Side-chain swaps in a minibinder against a luciferase-like domain-containing protein

The binder covered a broad surface of loops and helices on a luciferase-like domain-containing protein from unclassified Candidatus Bathyarchaeota. The loops presented many aromatic side chains, while the helices mixed nonpolar patches with charged residues. All structures and outcomes described here were computed from models of the interface, not measured.

Target sequence: MSVLKFGVMISNSYAFMDMWKAVQAACRADELGYDSIFFSDHYMTPYSTAWYETYEVMPFLGFLAAKTSKIRLGTCVTPIPFRPPGILAKIVSTIDNLSNGRLILGVGAGWVQGEFEAYSQWGDPRTRVRKMLEGLKLMIRLWTEDIVDFEGEFYRAKGAVLKPKPVQKPYPPLWFGTTGDFMLRMTAKYGDGWIPWVRVTPEQYRICAEKIKGHAKEFRREGKITFASVIGQMTVEGLKPVLDDVPTVTRWAERVENYIEAGCEYPILWFHPKRYIELMERFSEEVIPSFQ

Starting binder sequence: SESNKFFLQHLIYLLEFFKDLSEERVKSGELTEEEFEENAKHAIKQLAYMWDAHVTGSFDDMIDFDSEDNKDGGPTSKEVEKKLDKL

Co-folded model of the target and the binder:
Amino acid sequence: MSVLKFGVMISNSYAFMDMWKAVQAACRADELGYDSIFFSDHYMTPYSTAWYETYEVMPFLGFLAAKTSKIRLGTCVTPIPFRPPGILAKIVSTIDNLSNGRLILGVGAGWVQGEFEAYSQWGDPRTRVRKMLEGLKLMIRLWTEDIVDFEGEFYRAKGAVLKPKPVQKPYPPLWFGTTGDFMLRMTAKYGDGWIPWVRVTPEQYRICAEKIKGHAKEFRREGKITFASVIGQMTVEGLKPVLDDVPTVTRWAERVENYIEAGCEYPILWFHPKRYIELMERFSEEVIPSFQ
Amino acid sequence: SESNKFFLQHLIYLLEFFKDLSEERVKSGELTEEEFEENAKHAIKQLAYMWDAHVTGSFDDMIDFDSEDNKDGGPTSKEVEKKLDKL
Repeated sequence: MSVLKFGVMISNSYAFMDMWKAVQAACRADELGYDSIFFSDHYMTPYSTAWYETYEVMPFLGFLAAKTSKIRLGTCVTPIPFRPPGILAKIVSTIDNLSNGRLILGVGAGWVQGEFEAYSQWGDPRTRVRKMLEGLKLMIRLWTEDIVDFEGEFYRAKGAVLKPKPVQKPYPPLWFGTTGDFMLRMTAKYGDGWIPWVRVTPEQYRICAEKIKGHAKEFRREGKITFASVIGQMTVEGLKPVLDDVPTVTRWAERVENYIEAGCEYPILWFHPKRYIELMERFSEEVIPSFQ
Repeated sequence: SESNKFFLQHLIYLLEFFKDLSEERVKSGELTEEEFEENAKHAIKQLAYMWDAHVTGSFDDMIDFDSEDNKDGGPTSKEVEKKLDKL
């Protein structure tokens, strides 16, 4: 029987969320005893590609490392192909050191064509998956080996030295946020956790989690895989996923319970972007104790 | 399908968020009515793209990597995994 953990997810790409409110939220979540806080990793908002503020999440996590003391800090999720993987590996090690081992790196292949075309290169999904996995292999070697030579299809390194190494050993937890059959297998092979996005229903969660466990058994994997899930206020039951006045605690408890019964050990709550500090406080006071 | 219904509700939720945000910024003077209309056009285009990606299975998390529809002749999942083991 696993001890439940709870985190918060905040999108850093919505126009009405300012940086300082997000800092306040991270500090408050830390005070309230949330286990983690996650931020999306986007260069442009997916919904209005040119018009709204979107912050580079990595410097922001470095700042939050100094403003928080116990809470884990993470991304949900970082598209590996966005940044050169050697640079990303250095950034991750730096944040892990600054936070004294509190970083969780959510990883994926990316899905927003507009920001990739603007800042990087867009490719078909299969190519992006291959880039993601190869980039991740390079990053793992940079974190664990003294000097790296690497000759991949997409990425190369020659005599690369990455110091300091991450505080967390062998490296910060890597949480995969994907549901395709190959990527569930890769989650079991390379991942330390699984954190699917809100489009995964409890039944789909159960099926995917069982596939990951099957692959982990095939690999004779001894390390634990953390089963997390982003859980939003949206449901298939309604078209009004966010309440303007008073969110119902019973609705949240029921939704969380459905994912727990499907195998989720780590609910990551995605609250209304205008009320997330208030809702975060209420969820901590009114819902979390019923699961303790 | 349940997956389609769930994703459509998610897109509706995002559109409502975007609308509320934009209306607040127009009310505060941070956006003009013209900028609101242009933002709305871009948001609608992006949501249409996301829906198309969902129904055609072109999001990375939905791709059947070894699908018969793979016409580019790229490596199979087994070939990719084997290569990664060597790296």

The 87-residue binder met this surface with three helices and a long loop between the second and third. Each design was made from, and compared with, the best one so far, called the reference, which was initially the starting binder.

Swapping His10 to Gln in the first helix and Asp60 to Glu in the long loop left predicted binding about the same. His10 had rested against the target's Trp197, Val198, Met234 and Trp270, whereas Gln only grazed Gly232. At position 60, a hydrogen bond to the target backbone moved from Ala109 to Gly110, and the longer Glu reached Gly108 and Trp111. A loss and a gain may have cancelled, but neither swap was tested alone, and neither was kept.

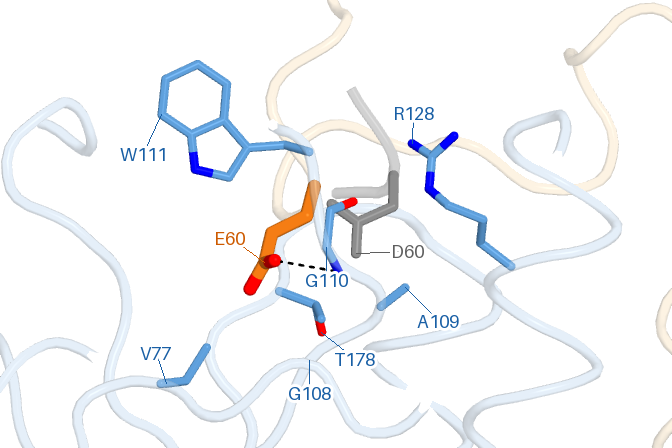
Asp60 to Glu near target Ala109, Gly110 and Trp111, with the old side chain in gray, the new one in orange and target residues in blue. Each close-up shows one of several predicted models, with close polar atoms joined by dashes; some don't hold up in repeat predictions, and the text doesn't count them.

Phe65 to Met, in the long loop, made no clear difference to predicted binding and was not retained. Met kept the ring's contacts with target Arg126, Val129 and Phe182, although contact with Arg130 and a hydrogen bond from the binder backbone to Arg126 were lost. A flexible nonpolar chain appeared to be an adequate substitute here.

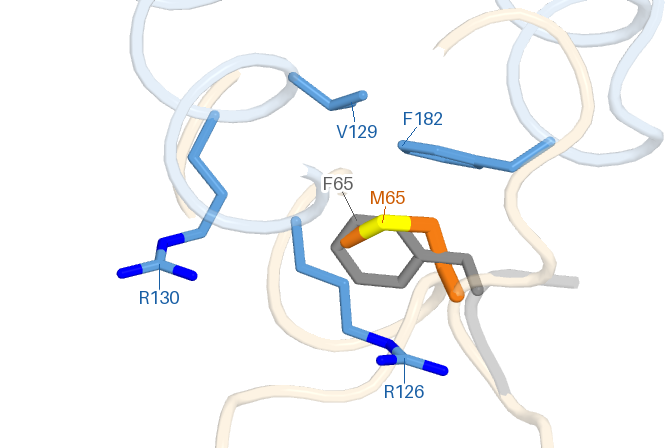
Phe65 to Met beside target Arg126, Val129, Arg130 and Phe182.

With Glu81 to Val in the third helix, predicted binding held level, and the reference stood. Glu had lain against target Arg185, Met186 and Lys189, forming salt bridges with the basic residues. Val gave up those bridges and settled against the target's Phe182 and Met186, suggesting that nonpolar contact could make up for charge pairing.

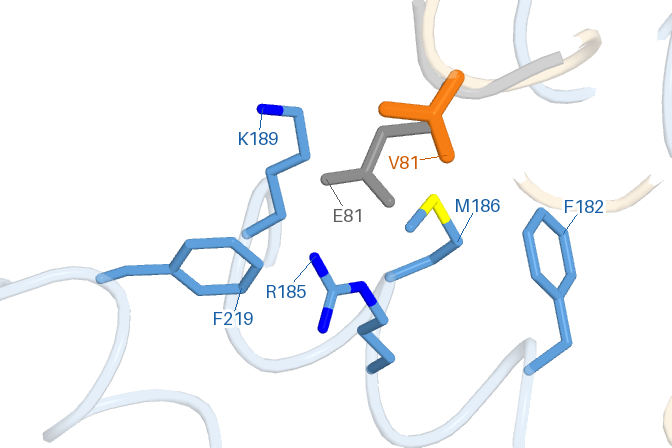
Glu81 to Val with target Phe182, Arg185, Met186 and Lys189.

Met50 to Leu, in the second helix, was predicted neither to strengthen nor to weaken binding, and was set aside. Both side chains touched target Tyr47 and Trp111, as might be expected of similarly sized hydrophobic residues facing aromatic rings.

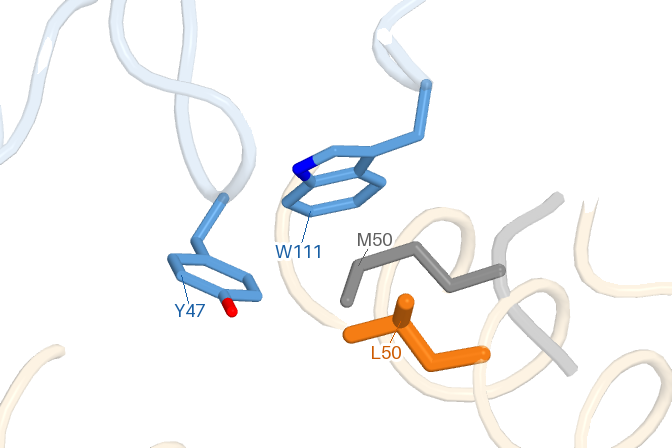
Met50 to Leu next to target Tyr47 and Trp111.

Phe17 to Val, in the first helix, was predicted to strengthen binding, and this design became the reference. Phe had contacted target His272 and Pro273, of which Val kept only Pro273. Elsewhere, binder Tyr13, Glu16 and Met50 gained contacts with target Gln233, Pro241 and Trp197, respectively. Removing the bulky ring may have allowed the surrounding helices to seat better.

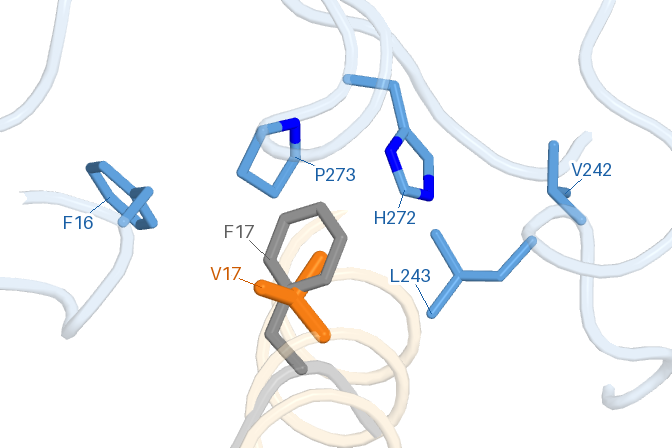
Phe17 to Val among target Phe16, Val242, His272 and Pro273.

Changing the neighbouring Glu16 to Tyr had little effect on predicted binding, so Glu stayed. Either residue leaned on target Pro241, and the aromatic ring found no additional partner.

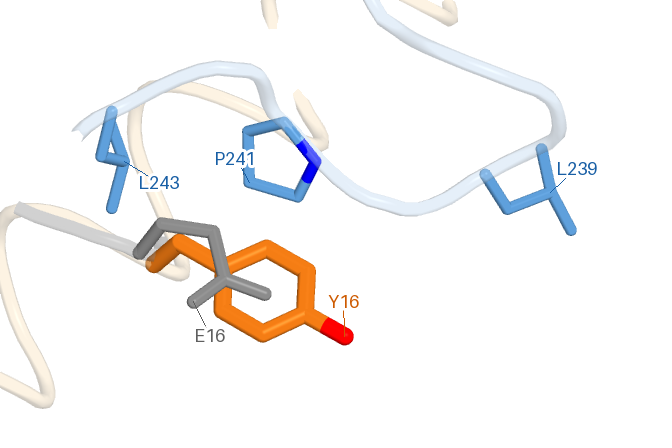
Glu16 to Tyr near target Leu239, Pro241 and Leu243.

Arg25 to Asn, further along the first helix, gave about the same predicted binding and was not carried forward. Arg had formed a hydrogen bond to the backbone of target Trp51 and a salt bridge with Glu53, while the shorter, neutral Asn made no stable contact. Contacts elsewhere shifted in both directions, and gains such as binder Tyr13 against target Val242 may have offset the loss.

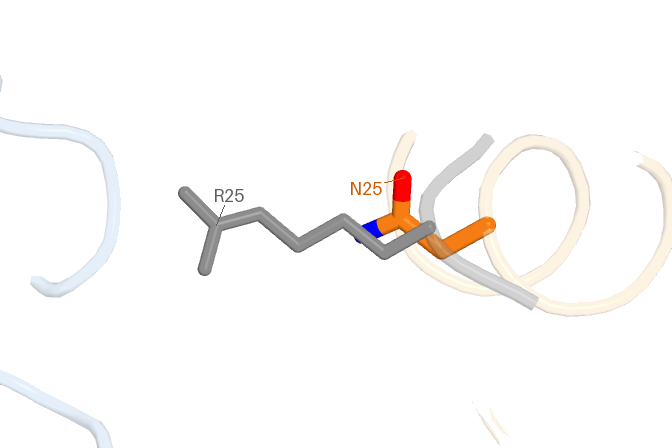
Arg25 to Asn, with the old binder overlaid on the new pose and no target residue near enough to draw.

Predicted binding was essentially unchanged by His10 to Trp, and His remained. The larger ring preserved contact with target Val198 and Trp270 and added Met234, while binder Glu16 parted from target Pro241. The site evidently had room for more bulk without rewarding it.

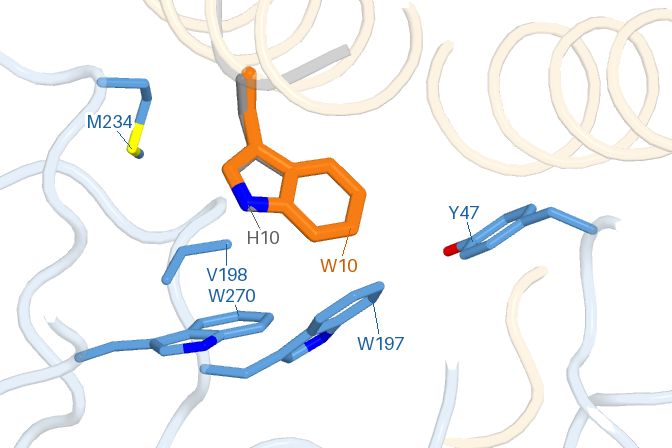
His10 to Trp among target Trp197, Val198, Met234 and Trp270.

Together, Glu24 to Asp in the first helix and Ala53 to Leu in the second were predicted to strengthen binding, and both entered the reference. Asp retained the salt bridge with target Lys274, though it no longer lay along that side chain. Ala53 had lacked a stable partner, whereas Leu reached target Trp111. Covering that aromatic surface was a plausible source of the gain, but the design did not separate the two swaps.

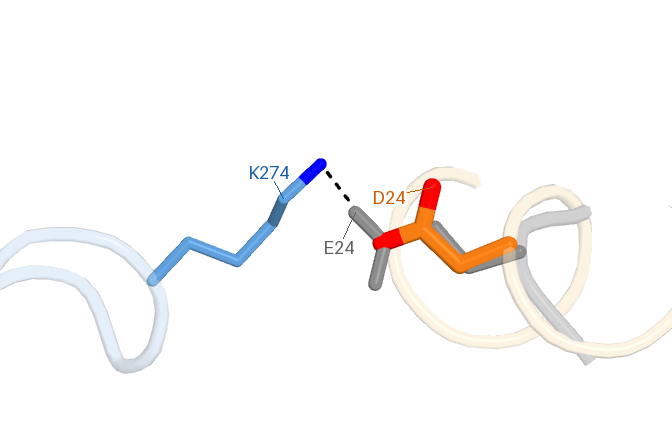
Glu24 to Asp beside target Lys274.

Ser58 to Thr, in the long loop, was predicted to strengthen binding and was carried forward. Ser had only brushed target Pro125, and Thr was just as marginal against Arg128, so direct contact did not explain the result. Binder Tyr49 gained a hydrogen bond to the backbone of target Gln113, and binder Asp60 and Asp64 met target Trp111 and Gly180, respectively, while binder Asp61 and Ser67 lost contacts. The branched Thr may have favored a different loop shape.

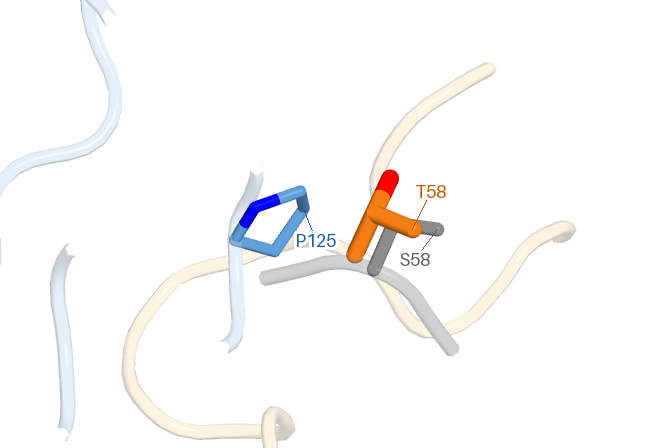
Ser58 to Thr near target Pro125.

Pro75 to Leu, late in the same loop, was predicted to weaken binding and was dropped. Both residues touched target Arg130, but the loop's contacts rearranged: binder Asp60 left target Trp111, and binder Asp64 lost its hold on target Gly180 and Asp181, despite gains elsewhere. Proline restricts the backbone, so its value may have lain in shaping the loop.

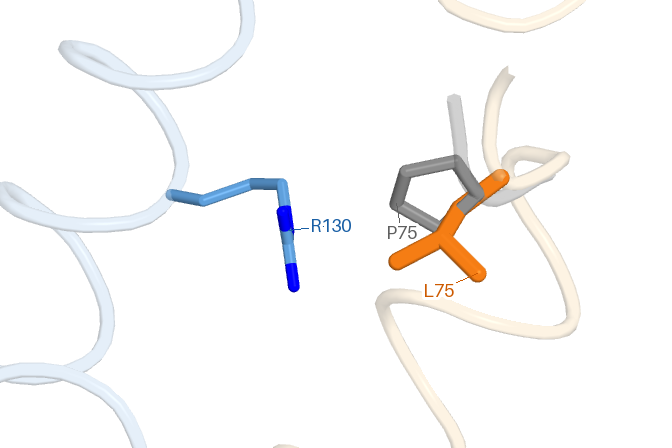
Pro75 to Leu next to target Arg130.

Swapping His54 to Asp in the second helix was predicted to weaken binding greatly, and the reference was unchanged. His had rested against target Arg199, and Asp formed a salt bridge with it. However, binder Asp61 already paired with that arginine, and another carboxylate close to the acidic loop may have brought repulsion or been costly to strip of water. Binder Tyr49, Phe59 and Asp60 also lost their respective contacts with target Gln113, Trp197 and Trp111.

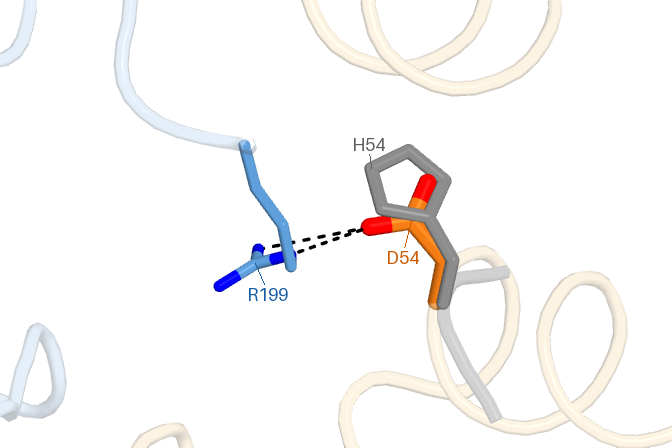
His54 to Asp beside target Arg199.

Phe6 to Met, early in the first helix, scarcely altered predicted binding and was not adopted. Phe had spanned target Arg199, Thr201 and Met234, while Met touched only Thr201. Binder Glu2 gained contact with target Thr201 and binder Ser3 hydrogen-bonded to the backbone of target Arg199, which may have compensated.

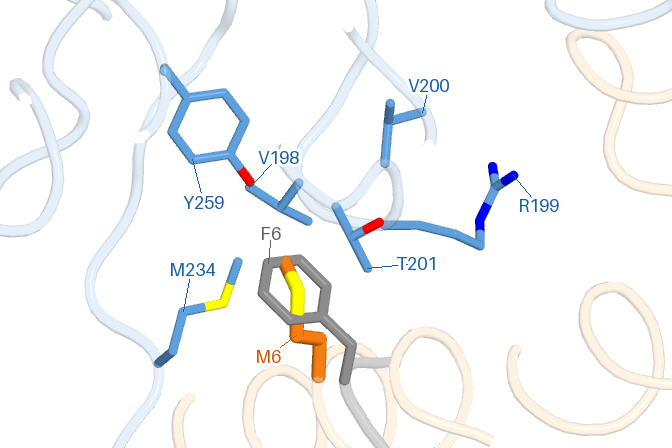
Phe6 to Met among target Arg199, Thr201 and Met234.

The paired loop swaps Phe65 to Gln and Asn70 to Gln were predicted to weaken binding, and neither was kept. Phe65 had covered target Arg126, Val129, Arg130 and Phe182, whereas Asn70 had only skimmed Arg126. Neither Gln held a stable contact. Since Met had been tolerated at position 65, loss of nonpolar bulk there was the likelier cause, although an effect of position 70 could not be excluded.

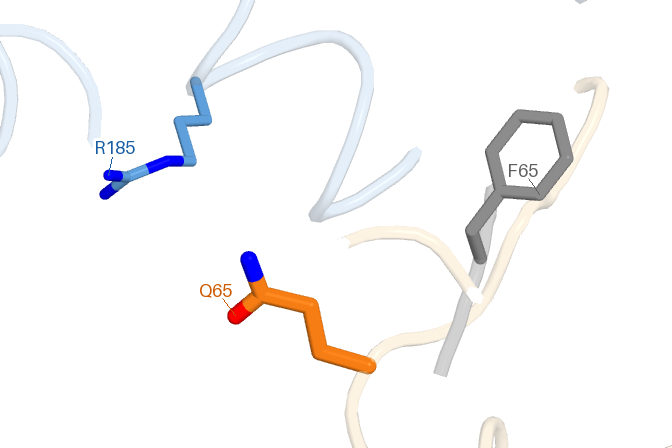
Phe65 to Gln with target Arg185, the old binder overlaid on the new pose.

Weaker binding was predicted for Glu81 to Asp, so Glu was retained. Asp kept the salt bridges with target Arg185 and Lys189 but no longer lay against Phe182, Arg185 and Met186. Farther away, binder Leu14 and Met50 lost contact with target Tyr47. Val, tolerated in an earlier reference, had offered nonpolar contact without charge, which suggested that reaching the target's Phe182 and Met186 mattered more than charge alone.

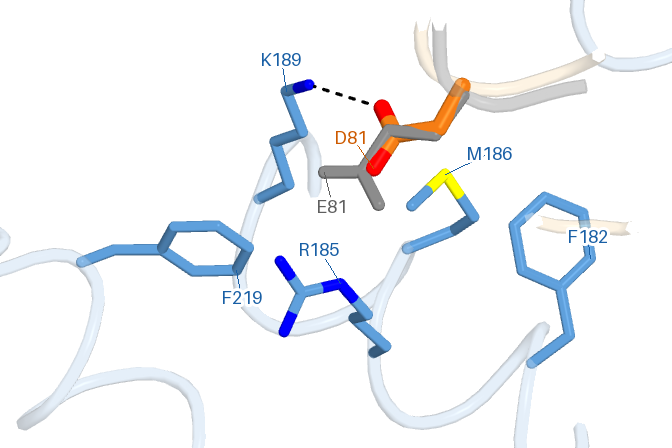
Glu81 to Asp with target Phe182, Arg185, Met186 and Lys189.

The best design overall combined Phe17 to Val, Glu24 to Asp, Ala53 to Leu and Ser58 to Thr. It was predicted to bind far more strongly than the starting binder, and its interface was modelled with confidence.

Final binder sequence: SESNKFFLQHLIYLLEVFKDLSEDRVKSGELTEEEFEENAKHAIKQLAYMWDLHVTGTFDDMIDFDSEDNKDGGPTSKEVEKKLDKL

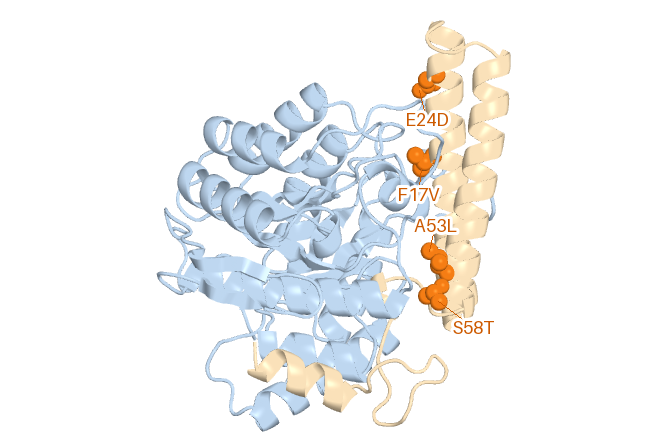
The final complex, with the target in pale blue, the binder in pale orange and side chains that differ from the start as orange spheres.

Taken together, the predictions favored a binder that covered the target's nonpolar patches with side chains of fitting size. On the first two helices, this meant Val over Phe at position 17, facing target Pro273, and Met or Leu at 50, against target Tyr47 and Trp111. Leu53, also on Trp111, was favored in combination with Asp24, which paired with target Lys274. Binder positions 6, 10, 16 and 25 tolerated the alternatives tried without benefit. Around target Phe182, the models favored Phe or Met at binder position 65 and a residue able to make nonpolar contact at 81, either Glu or Val. Thr58 and Pro75 were preferred in the loop, possibly for its shape, as was His54 beside target Arg199. The swaps to avoid, by these predictions, were Leu at 75, Asp at 81, Gln at 65 and 70 together, and above all Asp at 54, despite the salt bridge it formed.